# Designing a minibinder against a HIT domain-containing protein

An isoleucine in a short helix near the N terminus marked the middle of the binding site on this HIT domain-containing protein. Other isoleucines clustered around it, with polar and charged residues at the rim. The binder was an 89-residue helical miniprotein. All structures and outcomes here were computed, and none was checked by experiment.

Target sequence: MSCIFCKIVAGEIPCHKVFEDENLLAFLDIHPCNPGHTLVIPKQHFENLLETPAVVVLQLMNGVHTLAPRVVAAVGAHGFNLGVNTGPASGQVIMHTHAHIIPRFEHDGLVHWPTKEMTSDELHQITLKICKGI

Starting binder: SKYDSMSREERFEKILRTLEELFRDMEEVEESEKYPDDQAERALEYYRPYGVQLLVYLSEEEVEEILEHLEENYDEDLVEKLREKYENQ

The two are predicted to dock like this:
Amino acid sequence: MSCIFCKIVAGEIPCHKVFEDENLLAFLDIHPCNPGHTLVIPKQHFENLLETPAVVVLQLMNGVHTLAPRVVAAVGAHGFNLGVNTGPASGQVIMHTHAHIIPRFEHDGLVHWPTKEMTSDELHQITLKICKGI
Amino acid sequence: SKYDSMSREERFEKILRTLEELFRDMEEVEESEKYPDDQAERALEYYRPYGVQLLVYLSEEEVEEILEHLEENYDEDLVEKLREKYENQ
Repeated sequence: MSCIFCKIVAGEIPCHKVFEDENLLAFLDIHPCNPGHTLVIPKQHFENLLETPAVVVLQLMNGVHTLAPRVVAAVGAHGFNLGVNTGPASGQVIMHTHAHIIPRFEHDGLVHWPTKEMTSDELHQITLKICKGI
Repeated sequence: SKYDSMSREERFEKILRTLEELFRDMEEVEESEKYPDDQAERALEYYRPYGVQLLVYLSEEEVEEILEHLEENYDEDLVEKLREKYENQ
């Protein structure tokens, strides 16, 4: 299985590039949720966030921090979502680590995730399990 | 663009080889347990616009030649969906 994002990095598949440095490439998502929907990717191939070395994760987040204000300003958005889909249940379909910058507008029609009710006891037990694994 | 600086013949050959790689990957998506049911179709829908971006560097005659080649060698439904996406842009 080859990687479509590696082909984009190599210039084998064209993209609408908005930023590039030694470590990162950023380009418009071809299936945008809103105008300016941008992907930021490491040039090195890693399957998902959890397989990405910490130094590369830091480079990725620095790229997002630098680019997001420029994306928001360019499209006149009122904010943005930062997202990284990790694994199949999250909706990850391209197995190359990438961060989404999704510009948001008042009344843009995008649905927030529904919430669930949980008891204090349920939250406490989950907390214990997570902290035990640290 | 990398393709803008190539001769016509180099461009055609490179795009053909890149599309062949994409089609092999799309066939693996359809058969892979790594892509559960609904995620396989979502991945395929993501690949098609990138395939279209390659075709736009070619003449209509070259596009038809490539699509006929792909129909002979890869899943016909995948090729038909690429053709439909290209024609509807």

Each candidate was built on the running best and compared with it. Changes always refer to binder residues, and because they came in groups, explanations are inferences.

## A43E+Y50I

In the binder's second helix, A43 touched target V93, and Y50 lay against target I4, I8, I13 and I30. Predicted affinity fell sharply. E43 still met V93, but I50 reached only I4 and I13. A smaller side chain probably underfilled the isoleucine cluster, and a charge beside valine may have added to the cost.

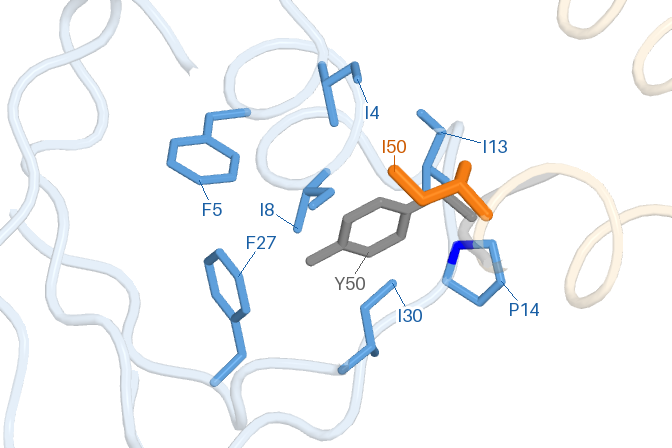
Y50I near target I4, I8, I13 and I30, with the old side chain gray, the new one orange and target residues blue. Each close-up shows one of several predicted models, with close polar atoms joined by dashes; a bond that most other predictions lack is treated as absent in the text.

## T18R+L22Y+Q53Y

In the first helix, T18 grazed target K7, E12 and I13, while L22 rested on target I4 and I13. Q53, in the second, met target P14 and I30. The candidate was predicted to bind far more weakly. No reliable pose emerged, so crowding by the larger side chains is only a guess.

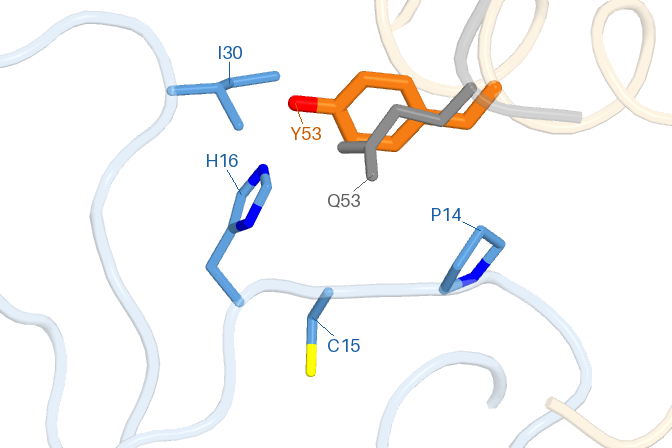
Q53Y near target P14, H16 and I30.

## E28Y+K34E+Q53R

First-helix E28 touched target M1, loop residue K34 formed a salt bridge with target E47, and Q53 met target P14 and I30. Predicted affinity was essentially unchanged, and the start remained the running best. Y28 kept M1, E34 lost the bridge, and R53 added hydrogen bonds to target H16 and the P14 backbone. Either these effects cancelled or each mattered little.

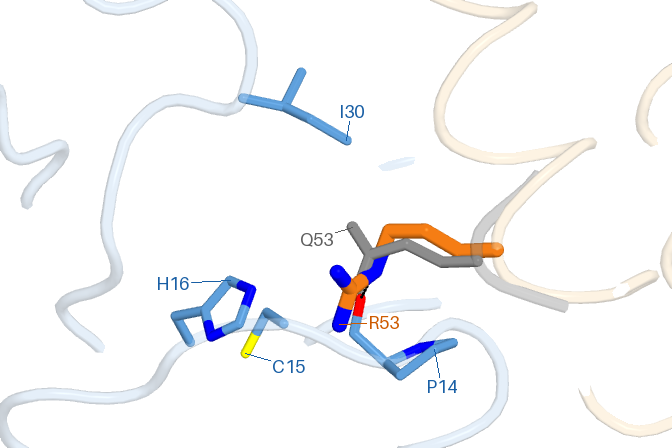
Q53R beside target P14, H16 and I30.

## K14Y+E21K+V29M

Along the first helix, K14 paired with target E12, E21 paired with target K7 while lying near E12, and V29 touched target M1. The changes were predicted to weaken binding. K21 took over the salt bridge to E12 and Y14 still touched that residue, but M29 left M1 and binder D25 lost its hydrogen bonds to target S2. A new charge pair apparently could not replace those lost interactions.

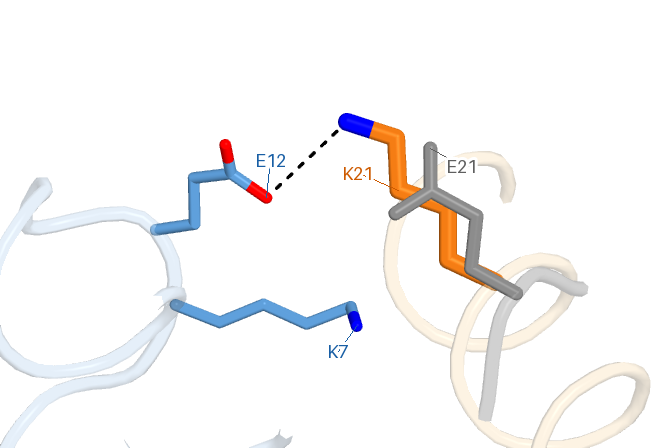
E21K with target K7 and E12.

## K14I+K34E+Q53E

Binder K14 and K34 formed salt bridges with target E12 and E47, respectively, and Q53 lay on target P14 and I30. Predicted affinity was lower. E53 kept its contacts, while I14 and E34 had no lasting partners. Since K34E had appeared in a neutral candidate, losing K14's positive charge was the more plausible cause.

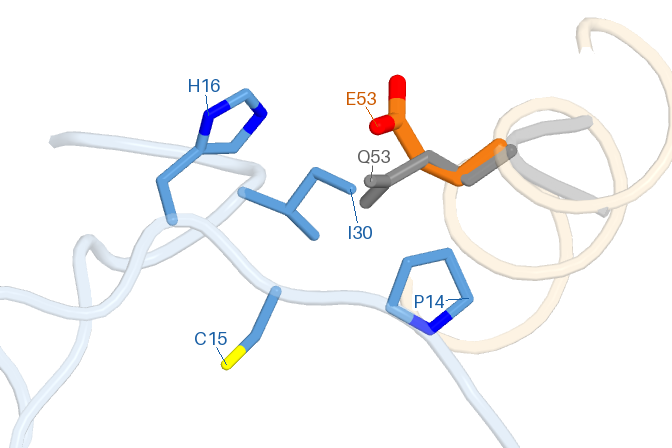
Q53E near target P14 and I30.

## Y46F+P49F+Q53F

On the second helix, Y46 touched target H31 and I94, P49 met target I30 and H31, and Q53 met P14 and I30. This combination was predicted to destabilize the complex. F46 left H31 and added target I4, F5 and V93, F49 kept proline's partners, and F53 spread onto target C15 and H16. The extra contact does not explain the loss, although binder L22 did slip off target I13.

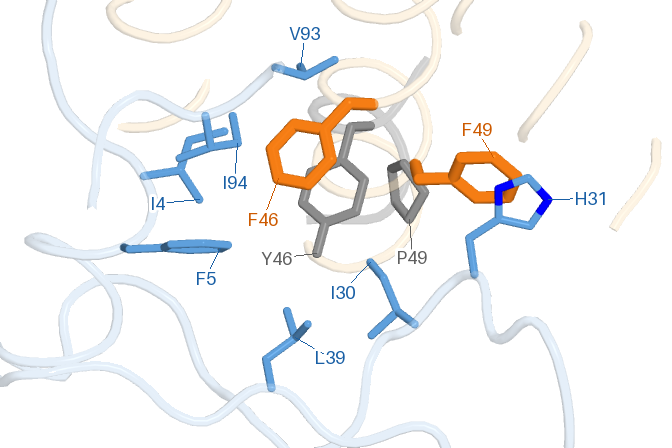
Y46F and P49F near target I4, F5, I30, H31, V93 and I94.

## L22W+Y50L

Binder L22 and Y50 shared target I4 and I13, with Y50 also covering I8 and I30. Predicted affinity dropped steeply, and the complex could not be modelled with confidence. Both replacements were hydrophobic, which suggests that the cluster needed a particular shape as well.

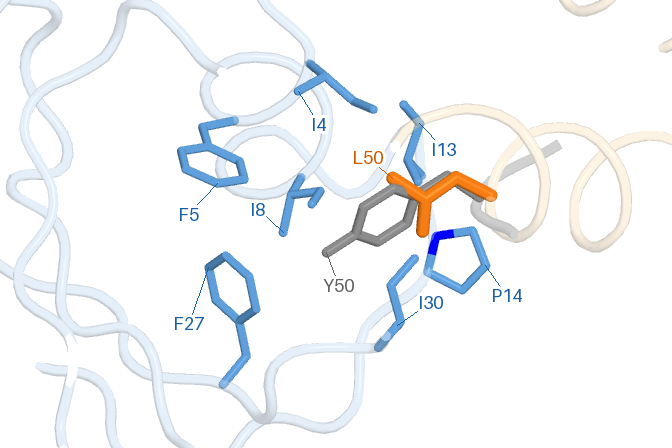
Y50L among target I4, I8, I13 and I30.

## D25Q+R42Q

First-helix D25 touched target M1, hydrogen-bonded to the side chain and backbone of target S2, and paired with target K7. Second-helix R42 brushed target G91 and V93. Predicted affinity was much lower. Q25 kept only the backbone bond, and Q42 had no stable contact. A short carboxylate probably suited the serine better than a longer, neutral amide.

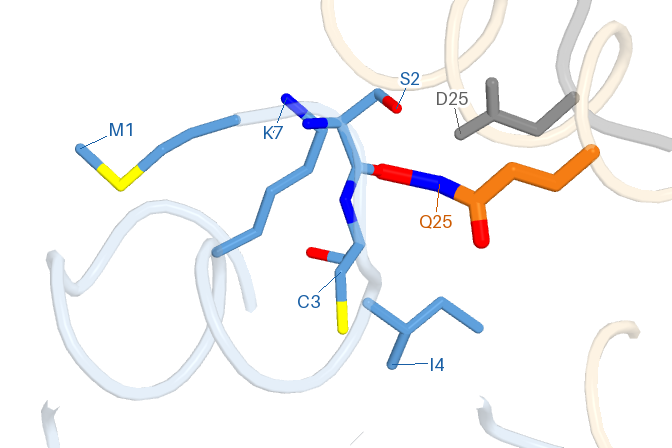
D25Q beside target M1, S2 and K7.

## E28D+Y50E

Binder E28 rested on target M1, and Y50 spanned the target's isoleucine cluster. The pair was predicted to weaken binding greatly. The shorter D28 no longer held M1, and E50 touched target I4, I13 and I30 but missed I8. Burying a carboxylate among hydrocarbon side chains was likely costly.

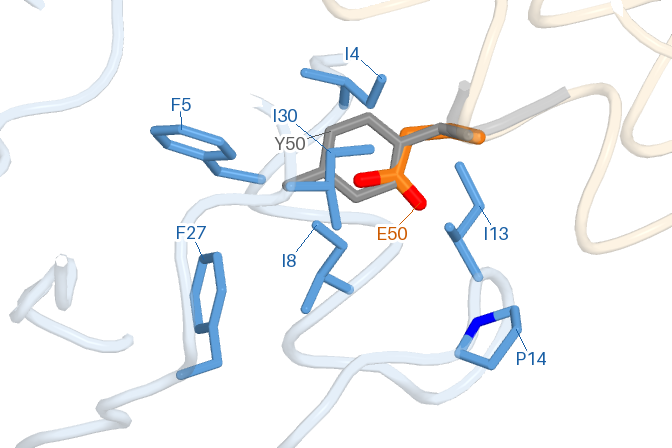
E28D's companion change, Y50E, among target I4, I8, I13 and I30.

## K2R+K34R

These binder loop lysines met the target's rim, K2 at G11 and K34 at E47. Predicted affinity held about level, so neither change was kept. R2 gained a hydrogen bond to the target's A10 backbone, while R34 gave up the salt bridge and only skimmed target P88. That bridge again looked dispensable.

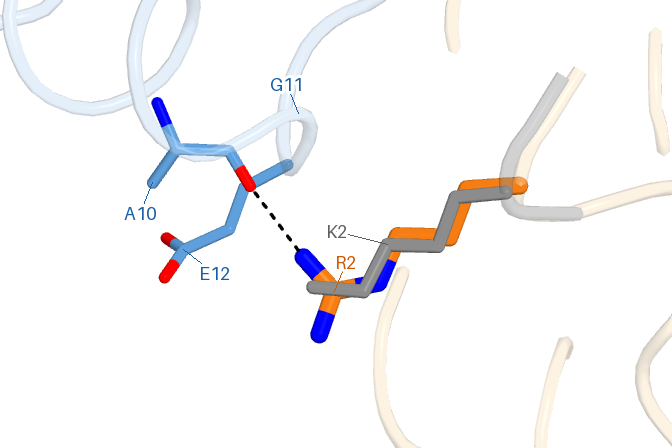
K2R near target A10, G11 and E12.

## T18V+A43L

Binder T18 made only glancing contact with target K7, E12 and I13, and A43 touched target V93. Predicted affinity rose, and this candidate became the running best. V18 settled against I13 and L43 against V93, although binder Y35 let go of V93 and D25 lost its bridge to K7. Swapping a hydroxyl for a methyl and enlarging the alanine probably matched these nonpolar surfaces better.

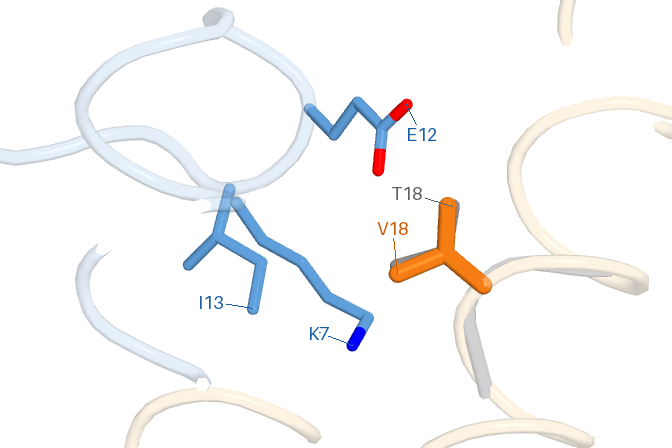
T18V beside target K7, E12 and I13.

## Y35F+Q39M+Q53D

In the new running best, loop residue Y35 grazed target M1, second-helix Q39 hydrogen-bonded to the backbone of target Q92, and Q53 touched target I30. Predicted affinity fell a long way, leaving no trustworthy pose. Methionine could not have reproduced the glutamine's hydrogen bond, but the size of the loss went unexplained.

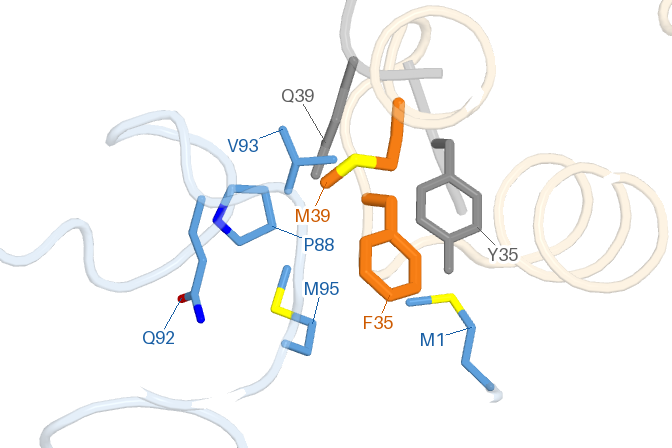
Q39M and Y35F near target M1, P88, Q92 and V93.

## F23M+Q53A

First-helix F23 had no persistent target contact, and Q53 touched target I30. The candidate was predicted to bind about as tightly as the running best and was not adopted. M23 stayed out of the interface, and A53 met target P14 instead. The glutamine seemed to contribute little.

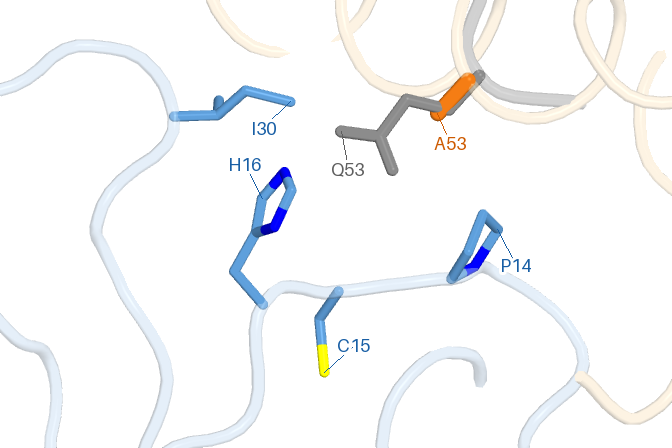
Q53A near target P14 and I30.

## D25F+E28Y+R42E

Binder D25 hydrogen-bonded to target S2 and touched M1, E28 bonded to the M1 backbone, and R42 lay on target V93. These changes were predicted to destabilize the complex severely. F25 touched S2 without hydrogen bonding, Y28 lost M1, and E42 stayed on V93. Stripping polar partners from the target's N terminus was the likeliest cause.

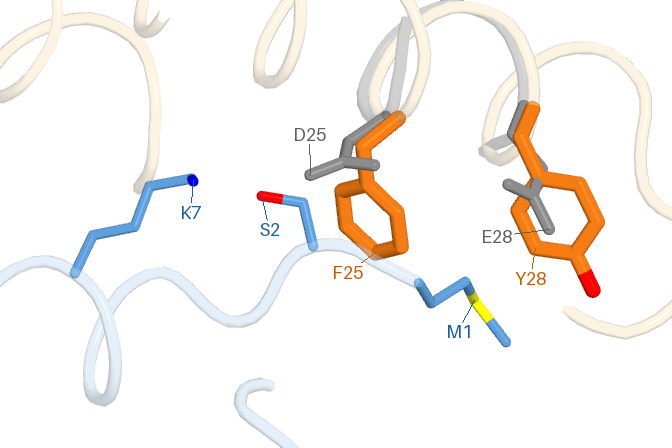
D25F and E28Y near target M1, S2 and K7.

## K34M+Q39M

By now binder K34 had no steady partner, while Q39 bonded to the backbone of target Q92. Predicted affinity declined. Neither methionine engaged the target, and binder Y46 lost target I30 and H31. With position 34 tolerant earlier, the missing amide at 39 was the stronger suspect.

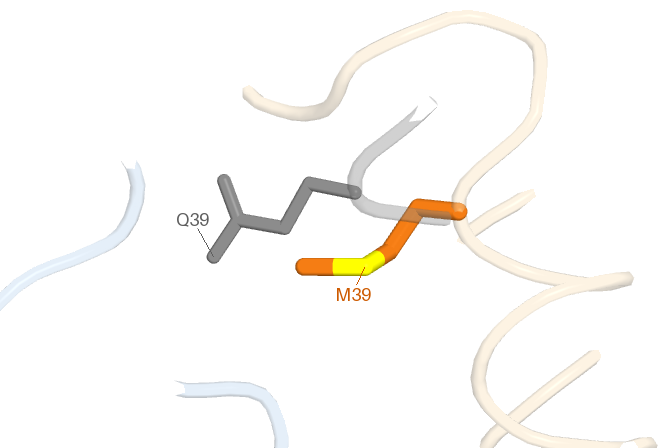
Q39M, with the old binder laid onto the new pose and no target residue near enough to draw.

## P36S+Q53D

Binder P36 sat in a loop without regular target contact, and Q53 touched target I30. Predicted affinity stayed about the same, and the running best stood. S36 found no partner, and D53 only brushed target P14 and I30. This pointed away from Q53D as the cause of the large loss with Y35F+Q39M+Q53D.

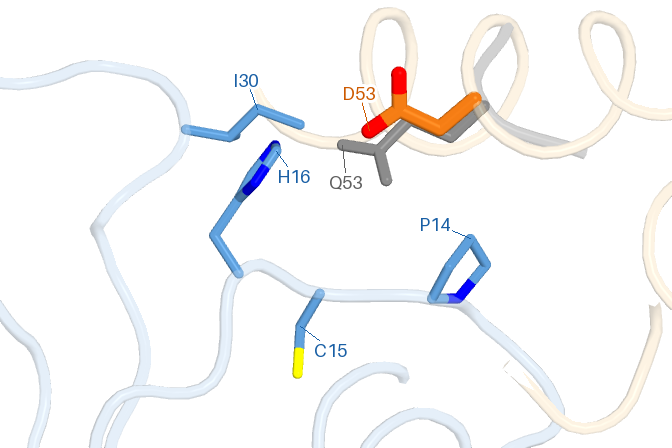
Q53D near target P14 and I30.

## K14F+V18T+E28D

Binder K14 paired with target E12, V18 rested on target I13, and E28 held target M1. The candidate was predicted to bind more weakly. F14 touched E12 without a salt bridge, T18 barely reached I13, and D28 lost M1. Each change removed an interaction, so all may have contributed.

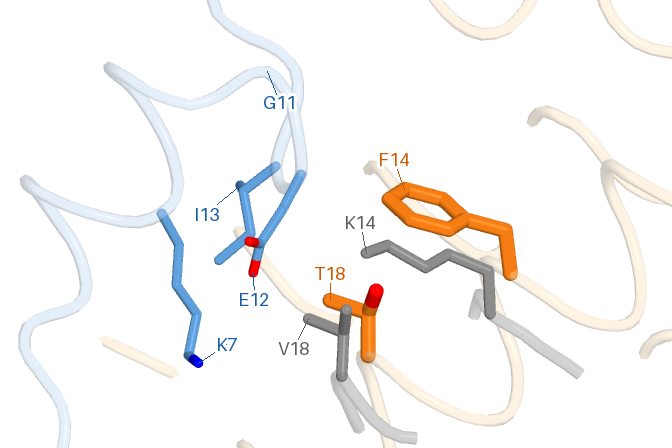
V18T and K14F near target K7, E12 and I13.

## D25G+E45Y+Y50K

Binder D25 bonded to target S2, the backbone of second-helix E45 bonded to target H31, and Y50 covered the target isoleucines. Predicted affinity was far lower. G25 lost its hydrogen bonds, and Y45 merely leaned on H31. K50 reached the target's P14 backbone but left I8. That new bond probably could not offset a charge in the cluster and the missing aspartate.

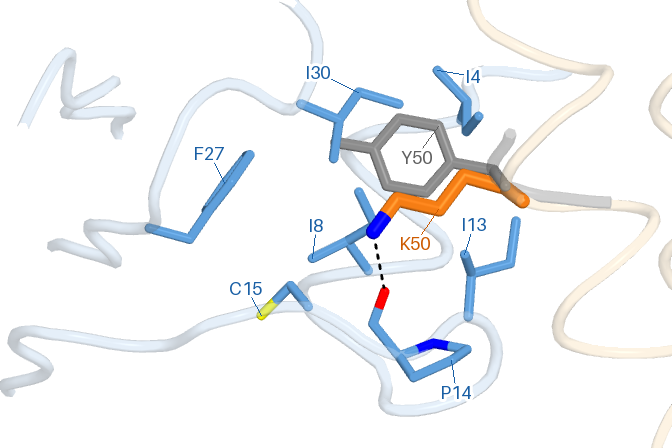
Y50K among target I4, I8, I13, P14 and I30.

## K2I+P49G+E76K

Binder K2 touched target G11 and bonded to the A10 backbone, P49 lay on target I30 and H31, and fourth-helix E76 had no steady contact. The changes were predicted to strengthen binding and were kept. I2 lay against G11 and E12, G49 barely met I30, and K76 stayed clear. Binder Y46 gained target D29, and Q39 gained V93 and a bond to the target's P88 backbone. Removing proline may have let the second helix reseat, though no change was tested alone.

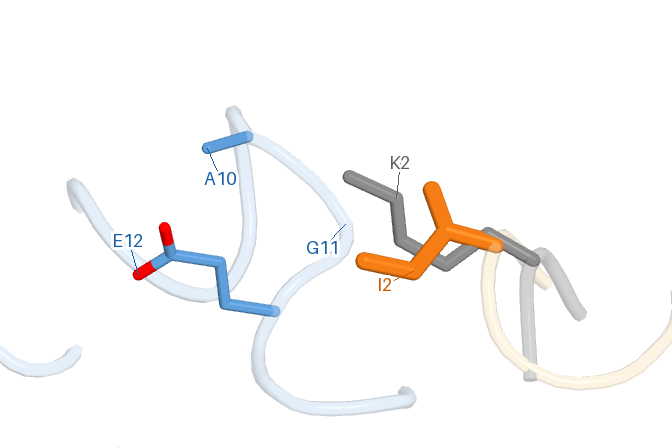
K2I beside target A10, G11 and E12.

## The final design

The best design overall carried K2I+T18V+A43L+P49G+E76K. Its predicted affinity was far higher than that of the start, and its interface was modelled with confidence.

Final binder: SIYDSMSREERFEKILRVLEELFRDMEEVEESEKYPDDQAERLLEYYRGYGVQLLVYLSEEEVEEILEHLEENYDKDLVEKLREKYENQ

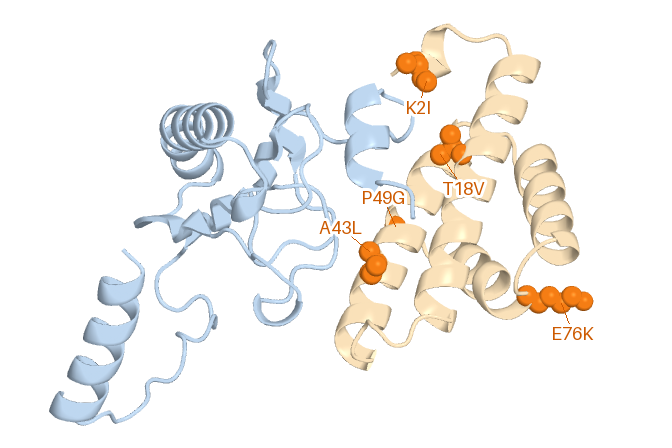
The final complex, with the target pale blue, the binder pale orange and side chains that differ from the start as orange spheres.

## What this target wants

The predictions favored tyrosine at binder position 50, spanning target I4, I8, I13 and I30, with leucine at 22 beside it. They also favored aspartate at 25 to hydrogen-bond with target S2. Every candidate that replaced Y50, L22 or D25 had much lower predicted affinity, although each carried other changes.

Around that core, the models preferred lysine at binder position 14 opposite target E12, and glutamine at 39 for the target backbone around P88 and Q92. Nonpolar residues at 18 and 43 were favored together, near target I13 and V93. Binder Y46 covered target D29, I30, H31 and I94 in the final model, and glycine at 49 accompanied a predicted gain. Positions 34 and 53 looked comparatively tolerant.

The predictions argued against charges or smaller side chains at binder position 50, large rings at 22, and giving up the hydrogen bonds at 25 or 39. Adding aromatic contact along the second helix did not in itself raise predicted affinity.